Scientist: A lone phenylalanine sits on a strand in this site on the RNA-binding protein YhbY, beside a helix rich in charged residues. I have a 63-residue minibinder for that surface.

The target sequence is: MLTGKQKGFLRSQANRLQPLFQVGKSGLTESVIKQFDEALEAKELIKVSILQNCDEDKTEIAAKLDGIEGIEVVQVIGNTIVLYKESKEKKRIELP

The starting binder is: SPVMEQVDFLVDIAEVRLNNGPATTVDELHAFYSEQIGSPEVLRVLRPRLVELVARHRAARAQ

The predicted pose of the binder on its target:
């Protein structure tokens, strides 16, 4: 579980990220979740965007992601969600 | 460049998938990411990088 200081640090790191992955009309499918999990293992911190045509509500998506073991929702701003997960094999980010 | 940064990012992610999943072809990897990546240029530049990645991965496992 991340502290407020750790989340603040991660939010500042995320400012430089581009929202590469998109959640589209089909919403947060198992395939999308697996893709995010693999991205987090590679990079530990990712930014994703929820497209306007997405059938699932943004807060429901954020809550589902936060409920996945190891995944932390760091920030939700507009249509963007910032996710963190500590890599099992190659740690990249040193938390305060 | 933004395109190359995105491609580098995707190659790193694809390597995680190769290490943790069943044997996968370049076509399967490319199709998997095509659903979530909205840029045709990123996808086009990604394909040869996936060819290289899969080849290196297979060679390393053969050692």

How do they meet?

Colleague: Every structure and outcome here is a prediction from a modelled complex, not a measurement. That phenylalanine is the target's Phe21, and it and neighbouring Leu20 touch the binder's Leu10 and Ile37. The binder's first helix lies across target Glu38, Ala39 and Ala42, and its second meets target Gln35.

Scientist: For the first step, what would you anticipate from p.Phe32Ala in the binder?

Colleague: A predicted improvement. The phenylalanine, in the second helix, rests against target Gln35, whereas alanine makes a backbone hydrogen bond to it. Binder Tyr33 and Gln36 also reach target Phe21, so removing the ring may let the helix settle closer. This variant becomes the current lead.

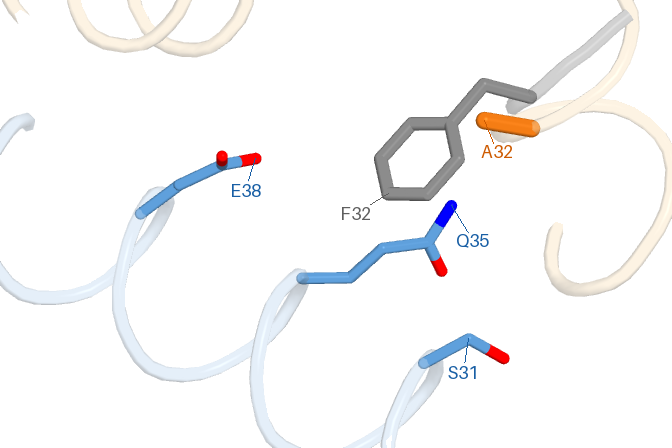
The p.Phe32Ala mutation near target Ser31, Gln35 and Glu38, with the old side chain gray, the new one orange and target residues blue. Only one of the repeated predictions is pictured each time, with dashes for its possible hydrogen bonds; only those that persist from model to model count as bonds in the text.

Scientist: Does p.Ala32Arg leave the predicted affinity intact?

Colleague: No, it drops sharply. Alanine has its backbone bond to target Gln35, but with arginine the binder cannot be placed reliably. There are no trustworthy contacts to explain why, though a long side chain may crowd this spot. Alanine stays.

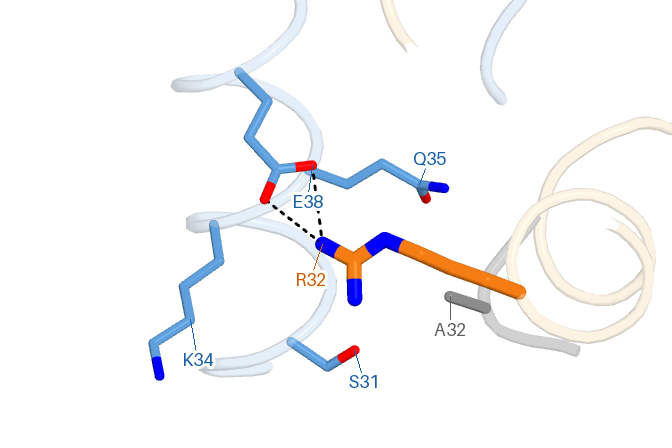
The p.Ala32Arg mutation beside target Ser31, Lys34, Gln35 and Glu38.

Scientist: Describe the predicted consequence of p.Gln36Val.

Colleague: Improvement, and a large one. In the second helix, valine keeps glutamine's contacts with target Phe21 and Gln35 and its backbone-to-backbone hydrogen bond with target Gln22. It adds target Val32, while binder Glu35 gains contacts with target Ser31 and Val32. A compact, nonpolar side chain probably suits this hydrophobic patch better than an amide. The mutation is carried forward.

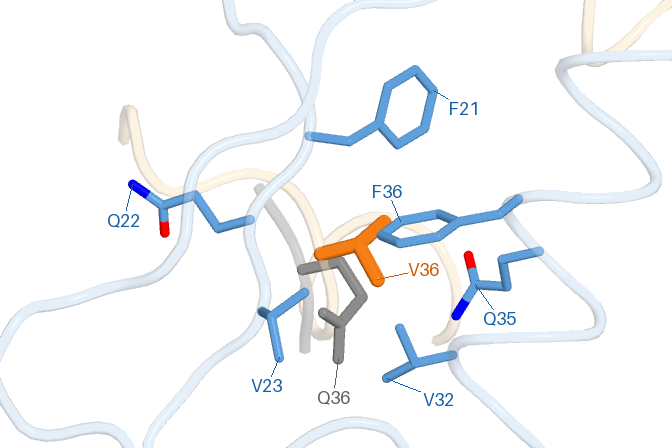
The p.Gln36Val mutation among target Phe21, Gln22, Val32 and Gln35.

Scientist: In the model, does p.Tyr33Glu + p.Val36Leu tighten or loosen the complex?

Colleague: It loosens it greatly. Binder position 33 only grazes target Gln35 with either residue. Leucine keeps valine's contacts and extends to target Phe36, but binder Glu35 loses target Val32. The extra bulk or the new charge could be responsible, and this step cannot separate them. Neither is kept.

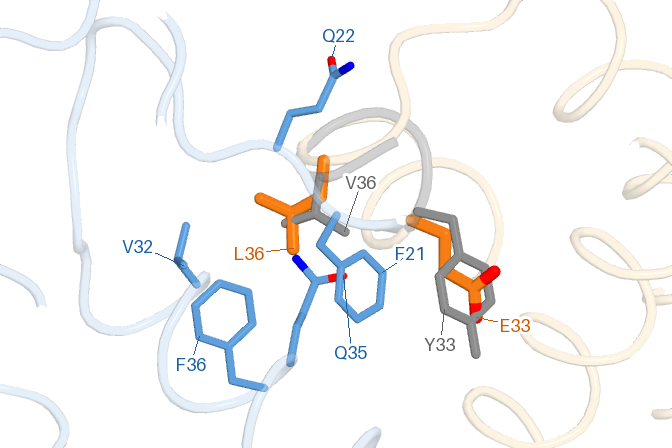
The p.Tyr33Glu + p.Val36Leu pair with target Phe21, Val32, Gln35 and Phe36.

Scientist: What would you expect from p.Glu35Met + p.Ile37Val?

Colleague: A decline in predicted binding. Binder Glu35 hydrogen-bonds to target Ser31 and Gln35, which methionine merely brushes. In the following loop, the shorter valine holds target Phe21 but loses target Leu20. Either loss could matter, and the current lead stands.

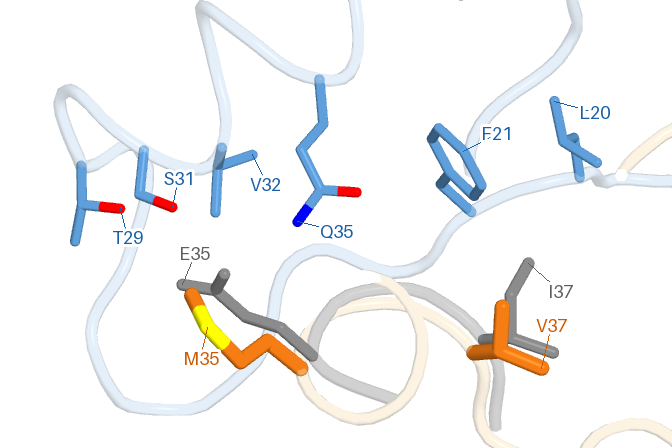
The p.Glu35Met + p.Ile37Val pair with target Leu20, Phe21, Ser31 and Gln35.

Scientist: Is the computed affinity unchanged by p.Asn20Arg?

Colleague: No, it rises substantially. At the end of the binder's first helix, asparagine hardly reaches target Glu89, whereas arginine forms a salt bridge with target Asp37. Its length and positive charge seem to suit this acidic stretch, even though the same helix loses some packing on target Leu20 and Ile46. Arg20 joins the current lead.

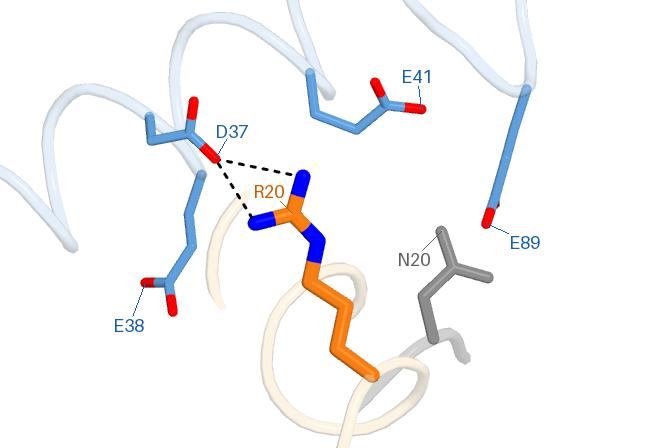
The p.Asn20Arg mutation near target Asp37, Glu38, Glu41 and Glu89.

Scientist: What effect is predicted for p.Tyr33Ser?

Colleague: None, essentially. In the current lead, this second-helix tyrosine leans on target Phe21. Serine instead makes a backbone hydrogen bond to target Gln35, and binder Gln6 and Ile37 pick up target Leu20. The changes may offset one another, and tyrosine stays.

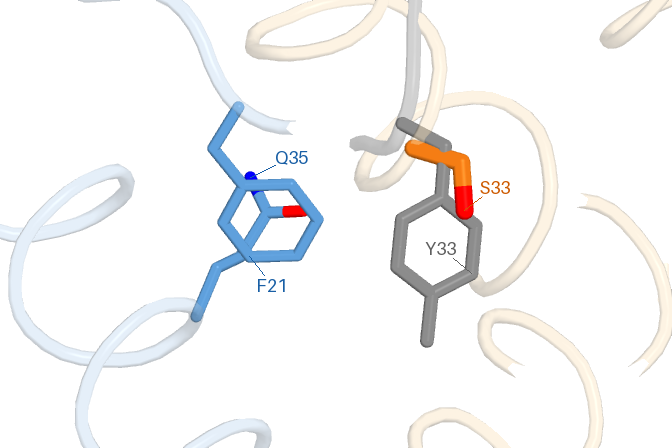
The p.Tyr33Ser mutation beside target Phe21 and Gln35.

Scientist: Does p.Val16Lys + p.Ala32Arg tighten or loosen the modelled complex?

Colleague: It loosens it severely, leaving no dependable binding arrangement. In the current lead, binder Val16 sits against target Glu38, Glu41 and Ala42, and binder Ala32 bonds to target Gln35. The arginine does similar damage alone, so lysine's own effect is unknown. Both are dropped.

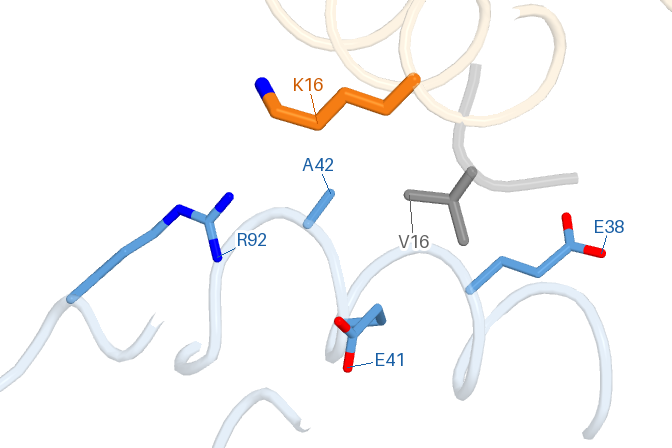
The p.Val16Lys mutation near target Glu38, Glu41, Ala42 and Arg92.

Scientist: What outcome would you anticipate for p.Ile13Val + p.Gly21Glu?

Colleague: Better predicted binding. Valine preserves isoleucine's packing from the first helix onto target Glu38 and Ala39. The loop glycine has no stable partner, while glutamate forms a salt bridge with target Lys34. That charge pair is a plausible explanation, but neither mutation is tested alone. Both enter the current lead.

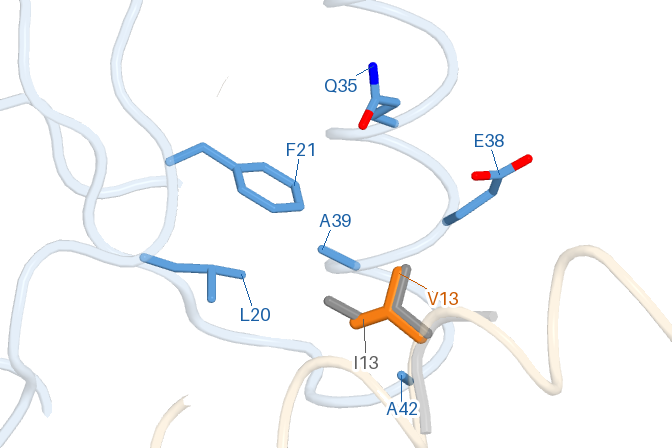
The p.Ile13Val mutation among target Phe21, Glu38, Ala39 and Ala42.

Scientist: Does p.Arg17Leu preserve the expected affinity?

Colleague: No, it falls. Arg17, in the binder's first helix, lies against target Lys34 and Glu38 and forms a salt bridge with the latter. Leucine retains only the packing on Glu38. The bridge and longer reach seem worth the repulsion from the nearby lysine, so arginine stays.

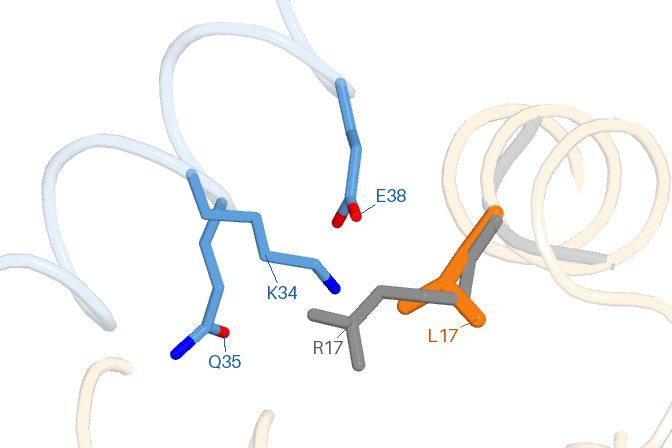
The p.Arg17Leu mutation beside target Lys34, Gln35 and Glu38.

Scientist: Sum up the computed effect of p.Asp12Pro.

Colleague: Next to none. Aspartate touches target Lys43 and forms a salt bridge with it, while proline keeps only the touch. Binder Gln6 gains a hydrogen bond to the backbone of target Leu20. Proline usually strains a helix, and the contacts do not really explain why the first helix tolerates it. Aspartate is retained.

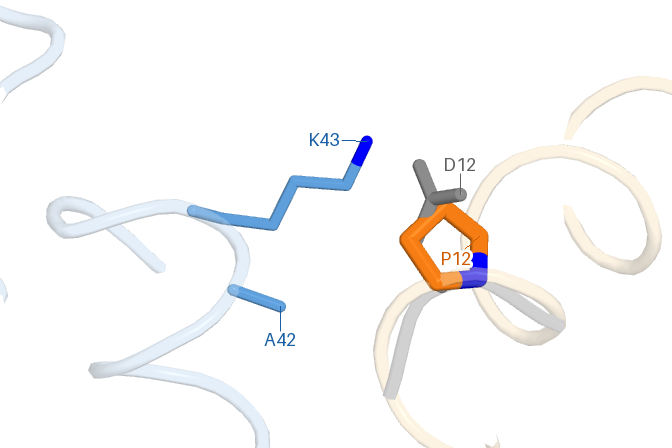
The p.Asp12Pro mutation next to target Ala42 and Lys43.

Scientist: Is the modelled complex tighter or looser with p.Tyr33Leu?

Colleague: Neither, to any real degree. Like serine, leucine trades the ring's contact with target Phe21 for a backbone bond to target Gln35. Binder Phe9 now meets that phenylalanine, perhaps compensating. The current lead is unchanged.

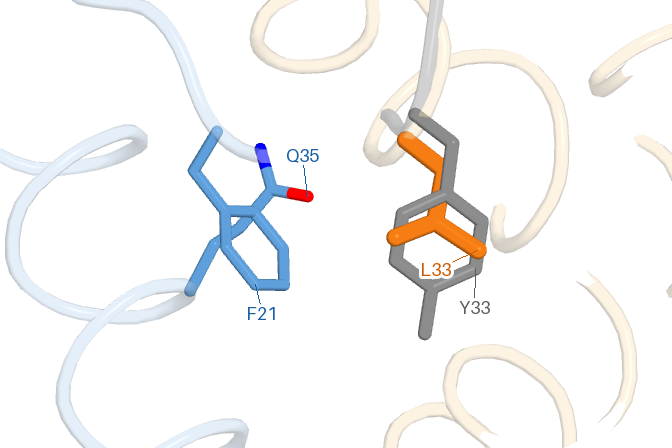
The p.Tyr33Leu mutation with target Phe21 and Gln35.

Scientist: If the next step is p.Gly38His, what do you expect?

Colleague: Essentially the same predicted binding. This binder loop glycine just skims target Gln22. Histidine makes a backbone hydrogen bond there and rests on target Leu51. The added contacts bring no clear benefit, possibly because ordering a loop has a cost, and glycine remains.

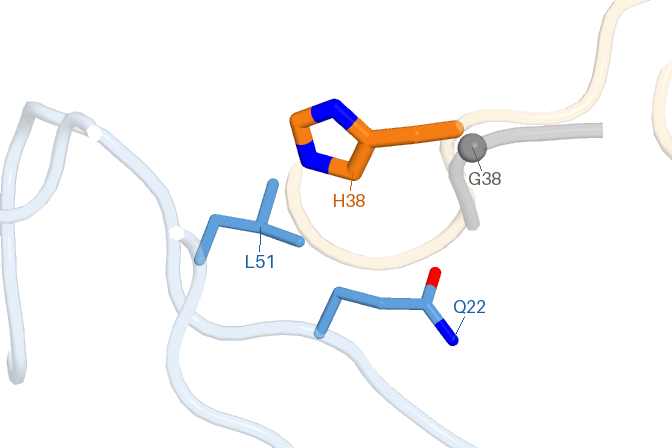
The p.Gly38His mutation near target Gln22 and Leu51.

Scientist: Does p.Gln6Trp leave affinity intact?

Colleague: Yes, the prediction is about level. Early in the first helix, glutamine has no lasting contact in the current lead, while tryptophan lays its ring on target Leu20. Covering more of that loop residue appears to add little, so it is not adopted.

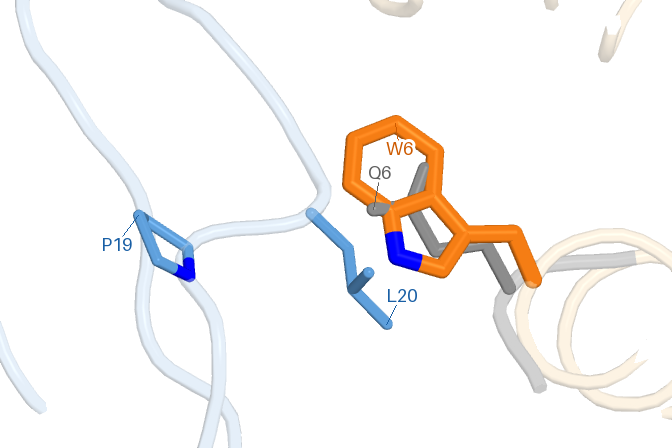
The p.Gln6Trp mutation beside target Pro19 and Leu20.

Scientist: What does p.Tyr33Ser do to predicted binding, now that the binder has Val13 and Glu21?

Colleague: Little. Tyrosine's contact with target Phe21 goes, and serine only brushes target Gln35. Binder Phe9 and Val13 both gain contact with target Phe21, suggesting that other residues can cover for the missing ring. The current lead keeps tyrosine.

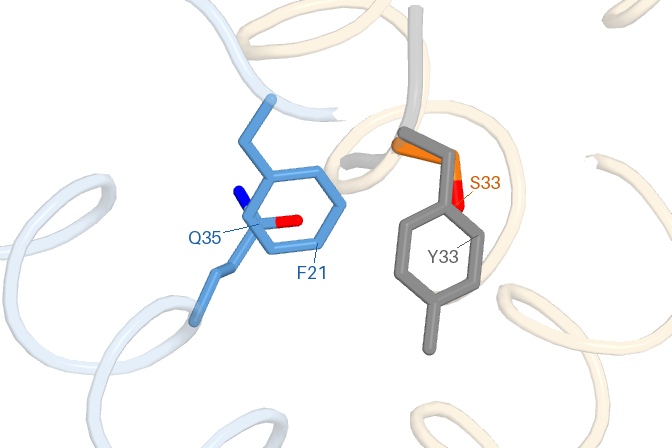
The p.Tyr33Ser mutation shown with target Phe21 and Gln35.

Scientist: In the model, does p.Val16Leu tighten or loosen the complex?

Colleague: It loosens it markedly. Leucine keeps target Glu41 and Ala42 but loses valine's contact with target Glu38. Binder Arg20 switches its salt bridge from target Asp37 to Glu38, and binder Ala32 loses its bond to target Gln35. One extra carbon seems to disturb the fit of both helices. Valine stays.

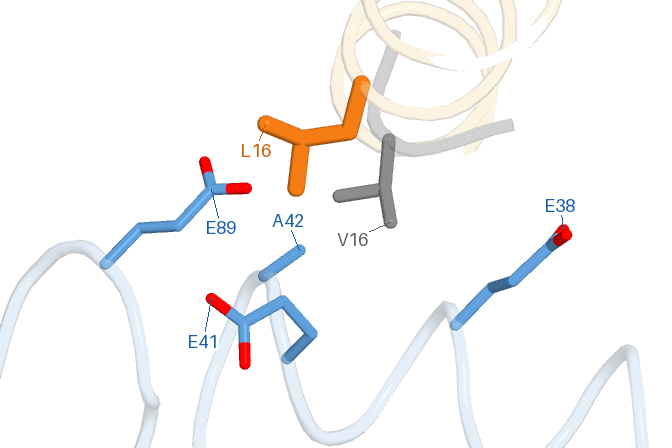
The p.Val16Leu mutation among target Glu38, Glu41, Ala42 and Glu89.

Scientist: What would you anticipate with p.Arg17Asp?

Colleague: A predicted decline. Reversing the charge exchanges a salt bridge with target Glu38 for one with target Lys34, and puts a negative group close to Glu38. Binder Glu35 also loses its bond to target Gln35. Together with the leucine result, this suggests that pairing with the target's glutamate matters more here. Arginine is kept.

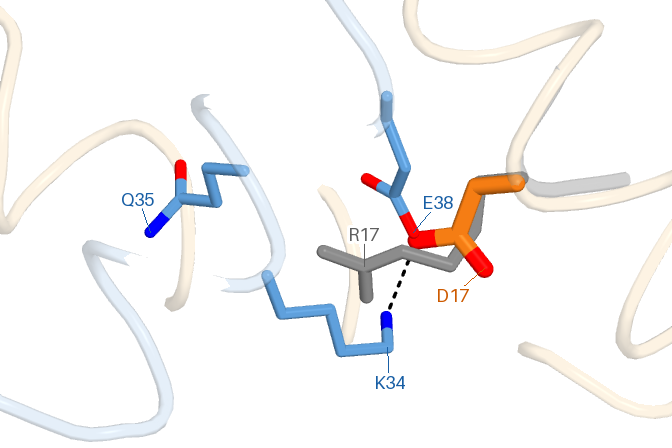
The p.Arg17Asp mutation near target Lys34, Gln35 and Glu38.

Scientist: Does the computed affinity hold with p.Val36Tyr?

Colleague: No, it drops steeply. Tyrosine retains target Val32 and the backbone bond with target Gln22, and adds a hydrogen bond to target Ser31. But valine's packing on target Phe21 and Gln35 disappears, as do the bonds from binder Ala32 and Glu35 to that glutamine. The ring is probably too large for the patch, and it is not kept.

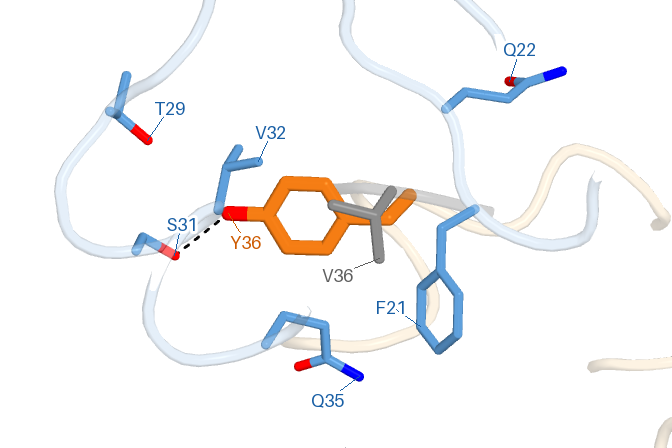
The p.Val36Tyr mutation among target Phe21, Gln22, Ser31, Val32 and Gln35.

Scientist: Give me a verdict on the prediction on p.Val36His.

Colleague: Decline. Histidine also bonds to target Ser31 and Gln22, and it keeps packing on target Val32 and Gln35, which may explain a milder loss than tyrosine's. Yet it too gives up target Phe21, and a polar bond seems a poor substitute for valine's snug fit. Valine remains.

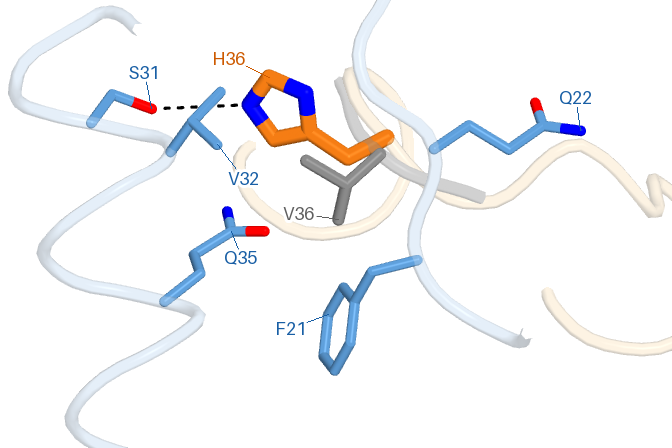
The p.Val36His mutation with target Phe21, Gln22, Ser31, Val32 and Gln35.

Scientist: Which design ranks best overall?

Colleague: The one carrying p.Ile13Val + p.Asn20Arg + p.Gly21Glu + p.Phe32Ala + p.Gln36Val. It is predicted to bind far better than the start, and its interface is modelled with confidence.

Its sequence is: SPVMEQVDFLVDVAEVRLNREPATTVDELHAAYSEVIGSPEVLRVLRPRLVELVARHRAARAQ

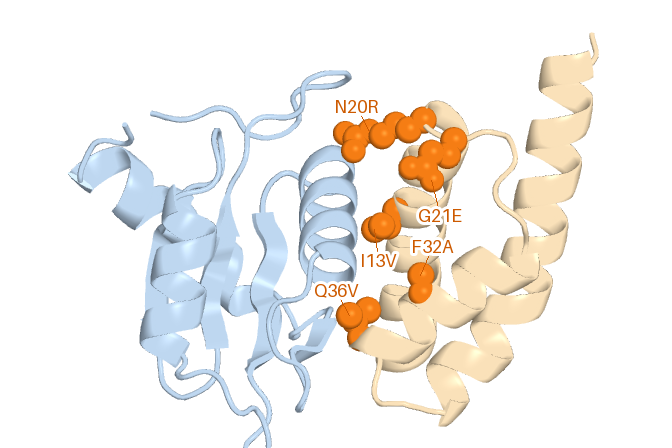
The whole final complex, with the target pale blue, the binder pale orange and the side chains that differ from the start as orange spheres.

Scientist: So what does this target want from a binder?

Colleague: The predictions favor compact side chains where the helices press closest. That means valine at binder position 36 against target Phe21, Val32 and Gln35, alanine at binder position 32, and valine at binder position 16 against target Glu38, Glu41 and Ala42. Binder Phe9, Leu10 and Ile37 supply nonpolar cover around target Leu20 and Phe21.

Along the target's charged helix, they favor arginines at binder positions 20 and 17, paired with target Asp37 and Glu38. Binder Glu21 pairs with target Lys34, and binder Glu35 bonds to target Ser31 and Gln35, though neither contribution is isolated.

The substitutions at binder positions 6, 12 and 38, and serine or leucine at 33, make little difference, even when they add contacts. The predictions argue against bulky residues at 32, rings at 36, leucine at 16, and removing or reversing the positive charge at 17.